# Varying the interface of a minibinder against lumazine synthase

A phenylalanine in the C-terminal loop, a large aromatic side chain among charged and polar neighbours, is the most distinctive residue of this site. The target is 6,7-dimethyl-8-ribityllumazine synthase from Alphaproteobacteria, an enzyme of riboflavin biosynthesis.

Target sequence: MDKNNKKILIVTSRFYNEISADLEKETIKTLEYNNYEFDIISVPGAFEVPAVIAVSAQNNNNKYLGYIALGCVIRGETSHYDYVCKESARALMSISLKGVAIGYGILTCENKEQAIKRSKPDGLNKGQAAALACISMINTLAKFKND

The starting design was a helical minibinder of 94 residues: SGLTVEELVEILMDRVENEGVDFVEAFIDLFDDMYEAADTVDFDLNDVFAGIELYVAIMREAMKKGLLENVTPEDRQKMRDAFDRFADKVIDQQ

The two are predicted to dock like this:
């Protein structure tokens, strides 16, 4: 916590440009308001996000205090969508249980209208929520670091 | 719920210390309540992460207060199962 200060890695899937722009803007705004630095990297799809976080956390060497997963998946026609979303969520949970602070902002939506409502700052502002969740976990883990 | 992790820890500890509720039971009740709330509250994965924070915070505070001395391995598994039931329900709803 006190070494390389306050850096967070944002891992974002930008398949839906407008939605991703709102998520990222609100995430960054929230981090800056709370005096966090960040790096941001993009990945092809939401399914790739957990692997990138896991690899970075394994090779972290105290560079990042936490991670924020951003993305948007809108249901197509098939149950494969459900399996992909659940497997992604379980992967992120598994990484978090190993003591890695993660904020979650991957929108899993039935349609684009839902995604817009969840990403907009005057809507549900899920980008802000993801940043606040990450910060909360960072602070909590810092209190119990001497395990 | 809308309460912070710290406030929830304080409420649980008050039940144990001042109301005489068994620690293991108080822990399981908390996560069972969260499990039931998932039927009506629109939780997401951030709430699972908040549940992990809560689990860690409760266990750390219980250790400081000596409440873990009589907690058996079976009791610890029951506590973990209560958390896992909540987390699995939220993930399955995604």

Every structure and binding effect described here was computed rather than measured. Each round made one change to the best design so far, called the baseline, and compared the two.

## Round 1: I52M

I52M replaced a branched side chain in the binder's third helix with a longer, more flexible one. The starting design could not be placed reliably on the target, so the partners of I52 were unknown. Grafting I52M onto the baseline loosened its predicted grip. The variant's placement was just as uncertain, leaving no contacts to explain the loss, and the change was dropped.

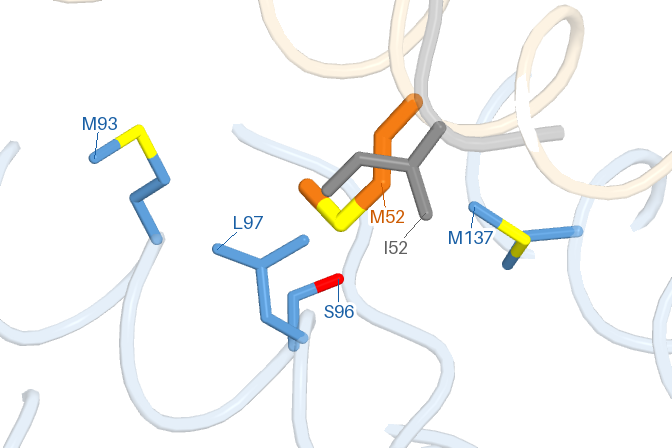
I52M, with the old side chain in gray, the new one in orange, and target residues M93, S96, L97 and M137 in blue. Each close-up shows one of several predicted models, with close polar atoms joined by dashes; a bond that most other predictions lack is treated as absent in the text.

## Round 2: D92Y

D92Y exchanged a small acid in the binder's fourth helix for a bulky aromatic ring. No contacts could be assigned to D92. The computed outcome, with the baseline as the point of comparison, was a loss. The tyrosine variant had no dependable binding mode either, so the cause remained unclear, and D92 stayed.

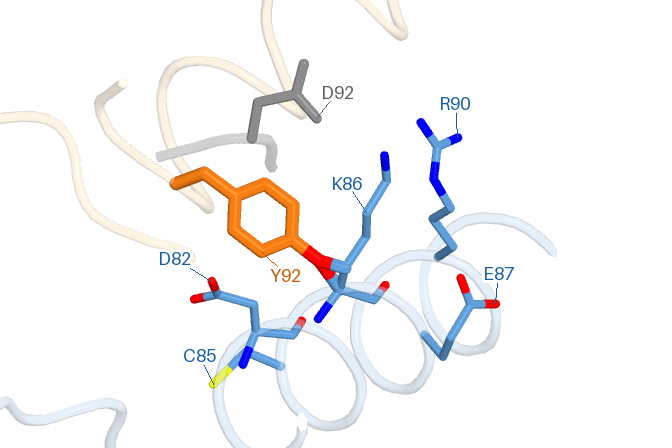
D92Y, shown with target residues D82, C85, K86, E87 and R90.

## Round 3: A87W

A87W put the largest side chain in place of a methyl group in the fourth helix, where the alanine's partners were unresolved. Relative to the baseline, it was predicted to be detrimental to binding. No trustworthy contacts emerged for the tryptophan. Crowding was a plausible but unconfirmed cause, and the alanine was retained.

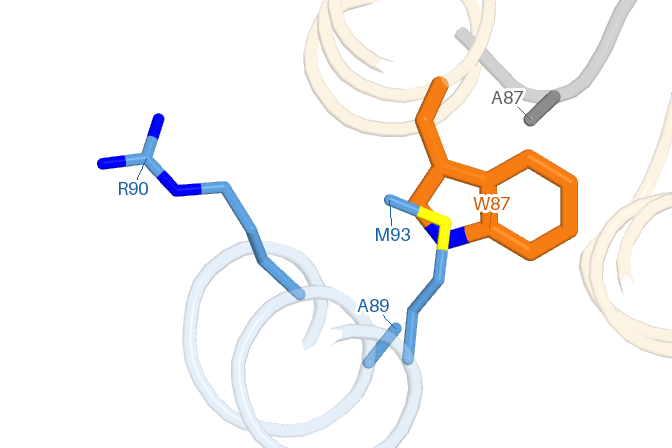
A87W, shown with target residues A89, R90 and M93.

## Round 4: L45E

L45E introduced a negative charge at the start of the binder's third helix, replacing a leucine with no established contacts. The bottom line was that predicted binding was essentially unaffected. The complex remained poorly defined, so the tie said little about what this position preferred. The baseline kept its leucine.

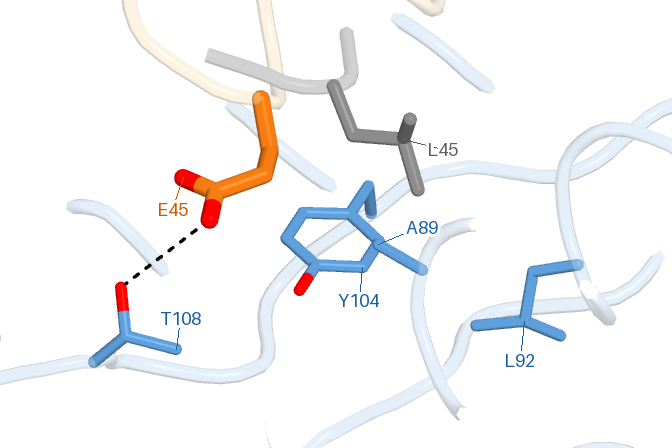
L45E, shown with target residues A89, L92, Y104 and T108.

## Round 5: I91K

I91K swapped a hydrophobic residue in the fourth helix for a positively charged one. What I91 touched was uncertain. Modelled binding deteriorated versus the baseline. Lysine is more costly to bury than isoleucine, but without a settled arrangement of the chains, that explanation could not be checked. The change was set aside.

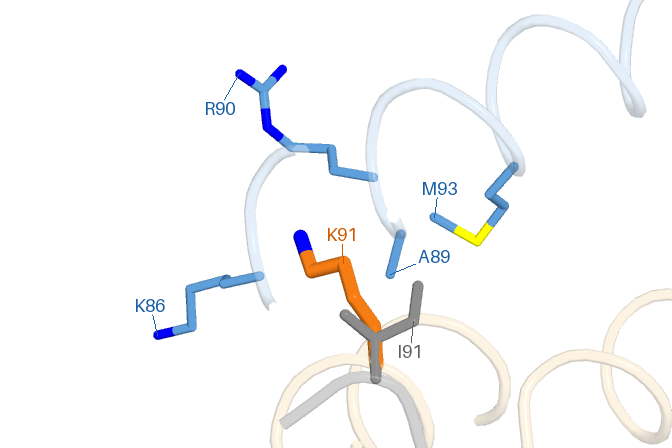
I91K, shown with target residues K86, A89, R90 and M93.

## Round 6: D92R

D92R reversed the charge of binder residue D92, whose partners were still unknown. Against the target, it made for a roughly unchanged binder in the prediction. The arginine could not be located reliably on the target either, so nothing showed why it was tolerated when tyrosine was not. The starting design remained the baseline.

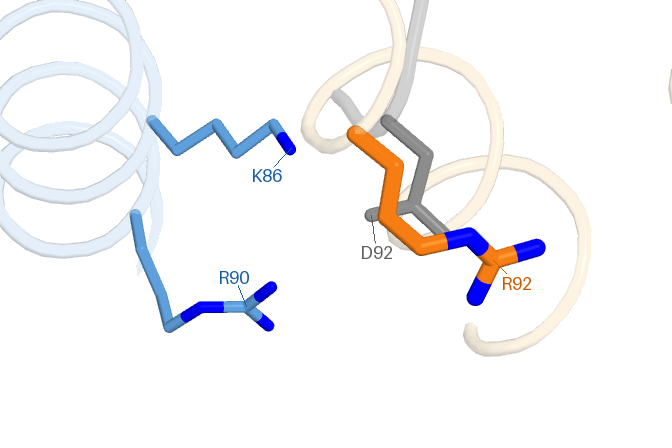
D92R, shown with target residues K86 and R90.

## Round 7: I52A

I52A cut the third-helix isoleucine, which had no assignable contacts, down to a methyl group. Grafting it onto the baseline greatly improved the predicted grip on the target. The binder now took up a well-defined position, with A52 resting against target residues S96 and L97.

The likely reason was room. Alanine suits a helix and lets it approach another surface closely, whereas both isoleucine and methionine may have held the chains apart. I52A was carried forward as the new baseline.

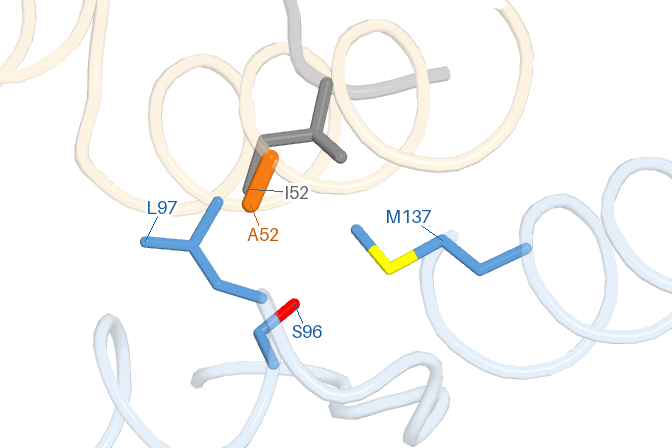
I52A, shown with target residues S96, L97 and M137.

## Round 8: D88A

D88A removed a fourth-helix carboxylate that formed a salt bridge with target R90. Compared with the new baseline, the predicted outcome was a loss.

A88 made no lasting contact with the target. Farther away, binder F49 lost its packing against target M137, binder E53 parted from target L141, and binder K64 lost its hydrogen bond to the backbone of target K145. The salt bridge probably helped hold the whole binder in register, and D88 was kept.

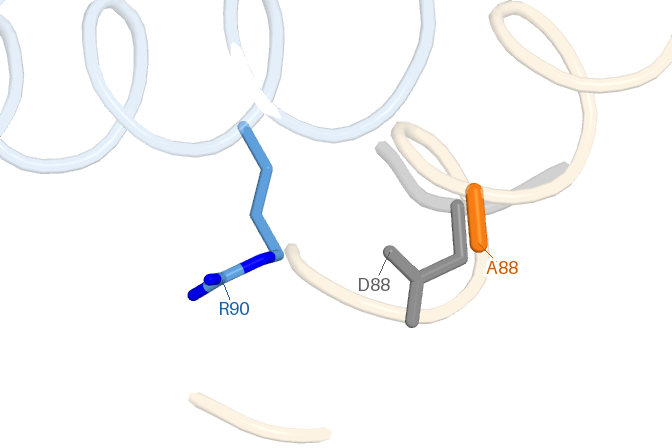
D88A, shown with target residue R90.

## Round 9: L45I

L45I moved the side-chain branch closer to the backbone at a position where the binder's leucine lay against target Y104. The change was predicted to be neutral for binding. I45 still met Y104, and binder F49 gained a contact with target I102, without a clear net benefit. The two isomers apparently served about equally well, and the baseline did not change.

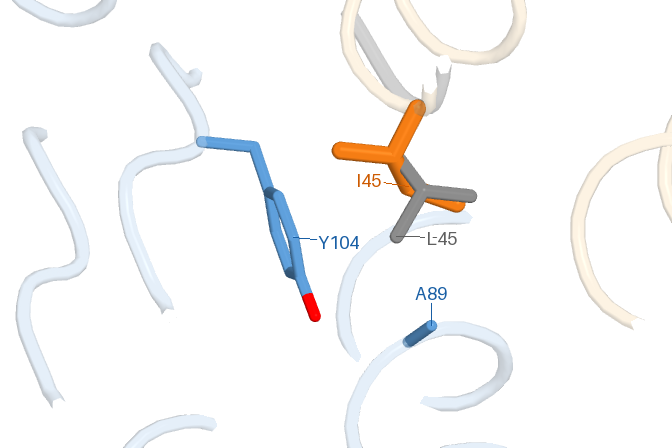
L45I, shown with target residues A89 and Y104.

## Round 10: R60K

R60K kept a positive charge in the third helix but replaced the guanidinium group with an amine. R60 had donated a hydrogen bond to the backbone of target F144, the loop phenylalanine, and leaned on target N146. The bottom line was poorer predicted binding.

K60 only grazed those residues. The hydrogen bond from binder K64 to target K145 also disappeared, as did the contact between binder I91 and target R90. Charge alone seemed insufficient, perhaps because the loop called for arginine's reach and broad hydrogen-bonding group. R60 stayed.

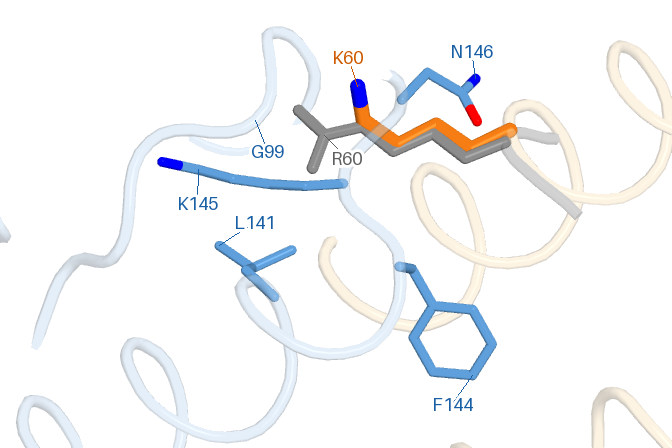
R60K, shown with target residues G99, L141, F144, K145 and N146.

## Round 11: R60I

R60I put a short, branched hydrophobe in place of the same arginine, with its backbone bond to target F144 and its contact with N146. Against the target, this made for a far worse predicted binder.

I60 packed against target T140 and F144, while binder E53 gained a hydrogen bond and packing with target S136, and binder V56 reached target M137. In the binder's first helix, however, V5 lost target T140, and E6 and V9 lost F144. The binder had probably shifted once the arginine's anchor was gone, a reminder that new contacts need not mean a better interface. The change was rejected.

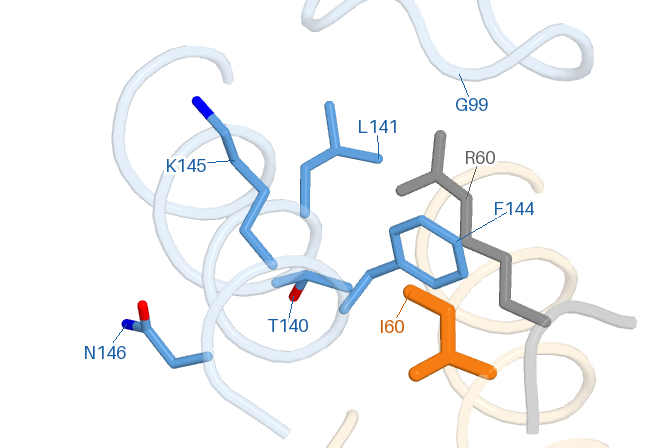
R60I, shown with target residues G99, T140, L141, F144, K145 and N146.

## Round 12: L45M

L45M gave the binder an unbranched, sulfur-containing side chain where leucine touched target Y104. Adding it to the baseline improved the modelled grip.

M45 retained the same partner, and binder I91 lost its contact with target R90, so the contacts alone did not explain the gain. Flexible, polarizable methionine may have fitted the aromatic ring better than leucine or isoleucine. Glutamate had been tried only before the complex was well defined and offered no fair comparison. L45M joined I52A in the baseline.

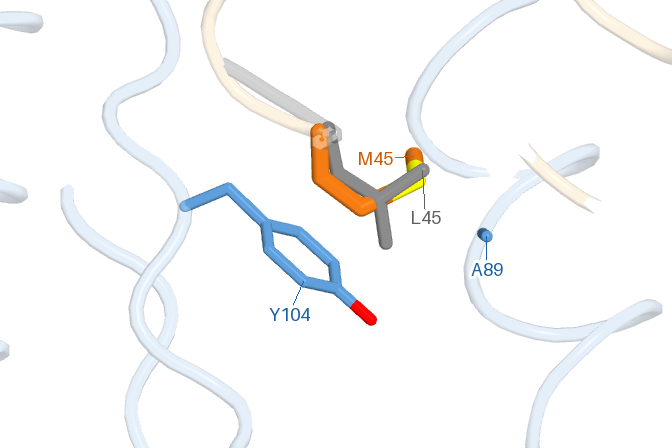
L45M, shown with target residues A89 and Y104.

## Round 13: E53T

E53T shortened and neutralized a third-helix residue that packed against target M137, T140 and L141 and hydrogen-bonded to T140. The computed outcome against the baseline was a gain.

T53 kept that packing without the hydrogen bond, while binder I91 lost touch with target A89. Holding a carboxylate against this largely hydrophobic patch had probably cost more in lost hydration than the bond repaid. The baseline became L45M/I52A/E53T.

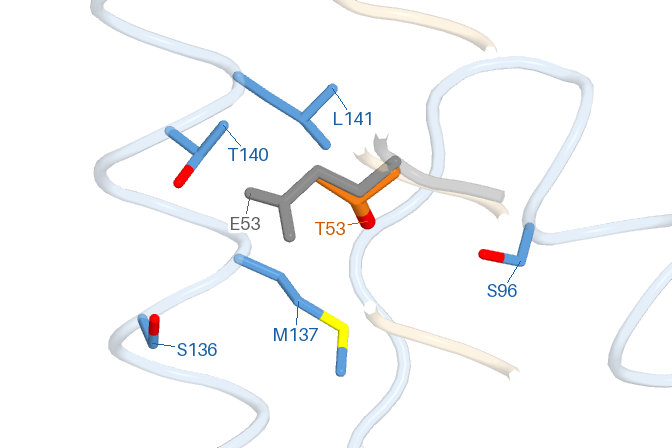
E53T, shown with target residues S96, S136, M137, T140 and L141.

## Round 14: R80K

R80K exchanged one long basic residue for another in the fourth helix, where R80 rested on target L97. Relative to the baseline, it was predicted to be neutral. K80 also lay against L97, suggesting that this contact needed only the hydrocarbon stretch that both residues share, unlike the hydrogen bond at position 60. The change was not carried forward.

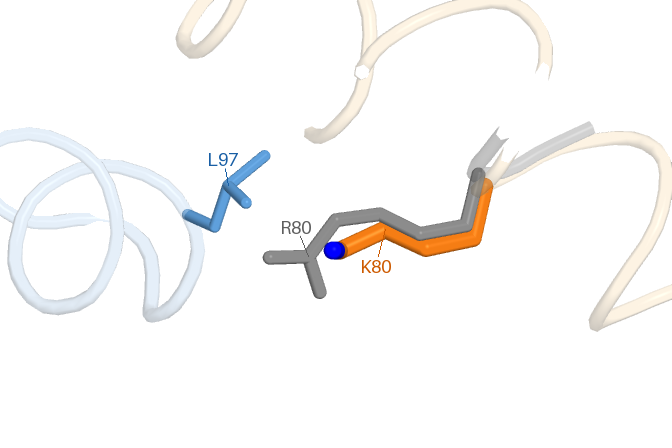
R80K, shown with target residue L97.

## Round 15: K64Y

K64Y placed an aromatic ring in the third helix, where lysine had hydrogen-bonded to the backbone of target K145. On balance, predicted binding was about the same. Y64 found no stable partner, but binder R60 gained packing against target F144. Either the lysine's bond contributed little or the new packing offset its loss. The baseline kept K64.

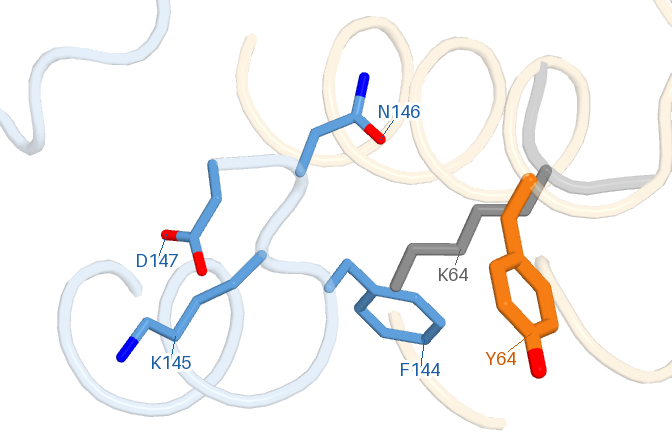
K64Y, shown with target residues F144, K145, N146 and D147.

## The final design: L45M/I52A/E53T

The best design overall carried L45M/I52A/E53T. Its predicted binding was far better than that of the start, and its interface was modelled with confidence.

Final sequence: SGLTVEELVEILMDRVENEGVDFVEAFIDLFDDMYEAADTVDFDMNDVFAGATLYVAIMREAMKKGLLENVTPEDRQKMRDAFDRFADKVIDQQ

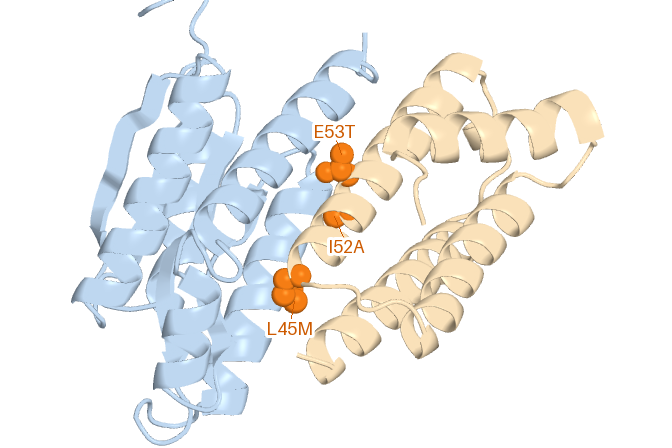
The whole final complex, with the target in pale blue, the binder in pale orange, and the side chains of L45M/I52A/E53T as orange spheres.

## What this target wants from a binder

The predictions favored a binder whose third helix lay close against a mostly hydrophobic surface. That meant a small residue at binder position 52 facing target S96 and L97, an uncharged threonine at 53 against target M137, T140 and L141, and methionine at 45 on target Y104. Binder F49, though never varied, sat centrally among target L92, M93, S96, I102, Y104 and M137. Binder V48, Y55, V56, F83 and A87 added nonpolar cover around target M93 and L97.

Around this core, the predictions favored specific polar partners, chiefly arginine at binder position 60 for the backbone of target F144 and aspartate at 88 for target R90. The final model also paired binder E6, D44 and D92 with target K143, K126 and K86, respectively, although those salt bridges were not tested in a well-defined complex. Binder positions 64 and 80 tolerated tyrosine and lysine, respectively.

The predictions disfavored bulk at binder position 52, a charged glutamate at 53, removal of the acid at 88, and lysine or especially isoleucine at 60. With less structural support, they also argued against tryptophan at 87, lysine at 91 and tyrosine at 92.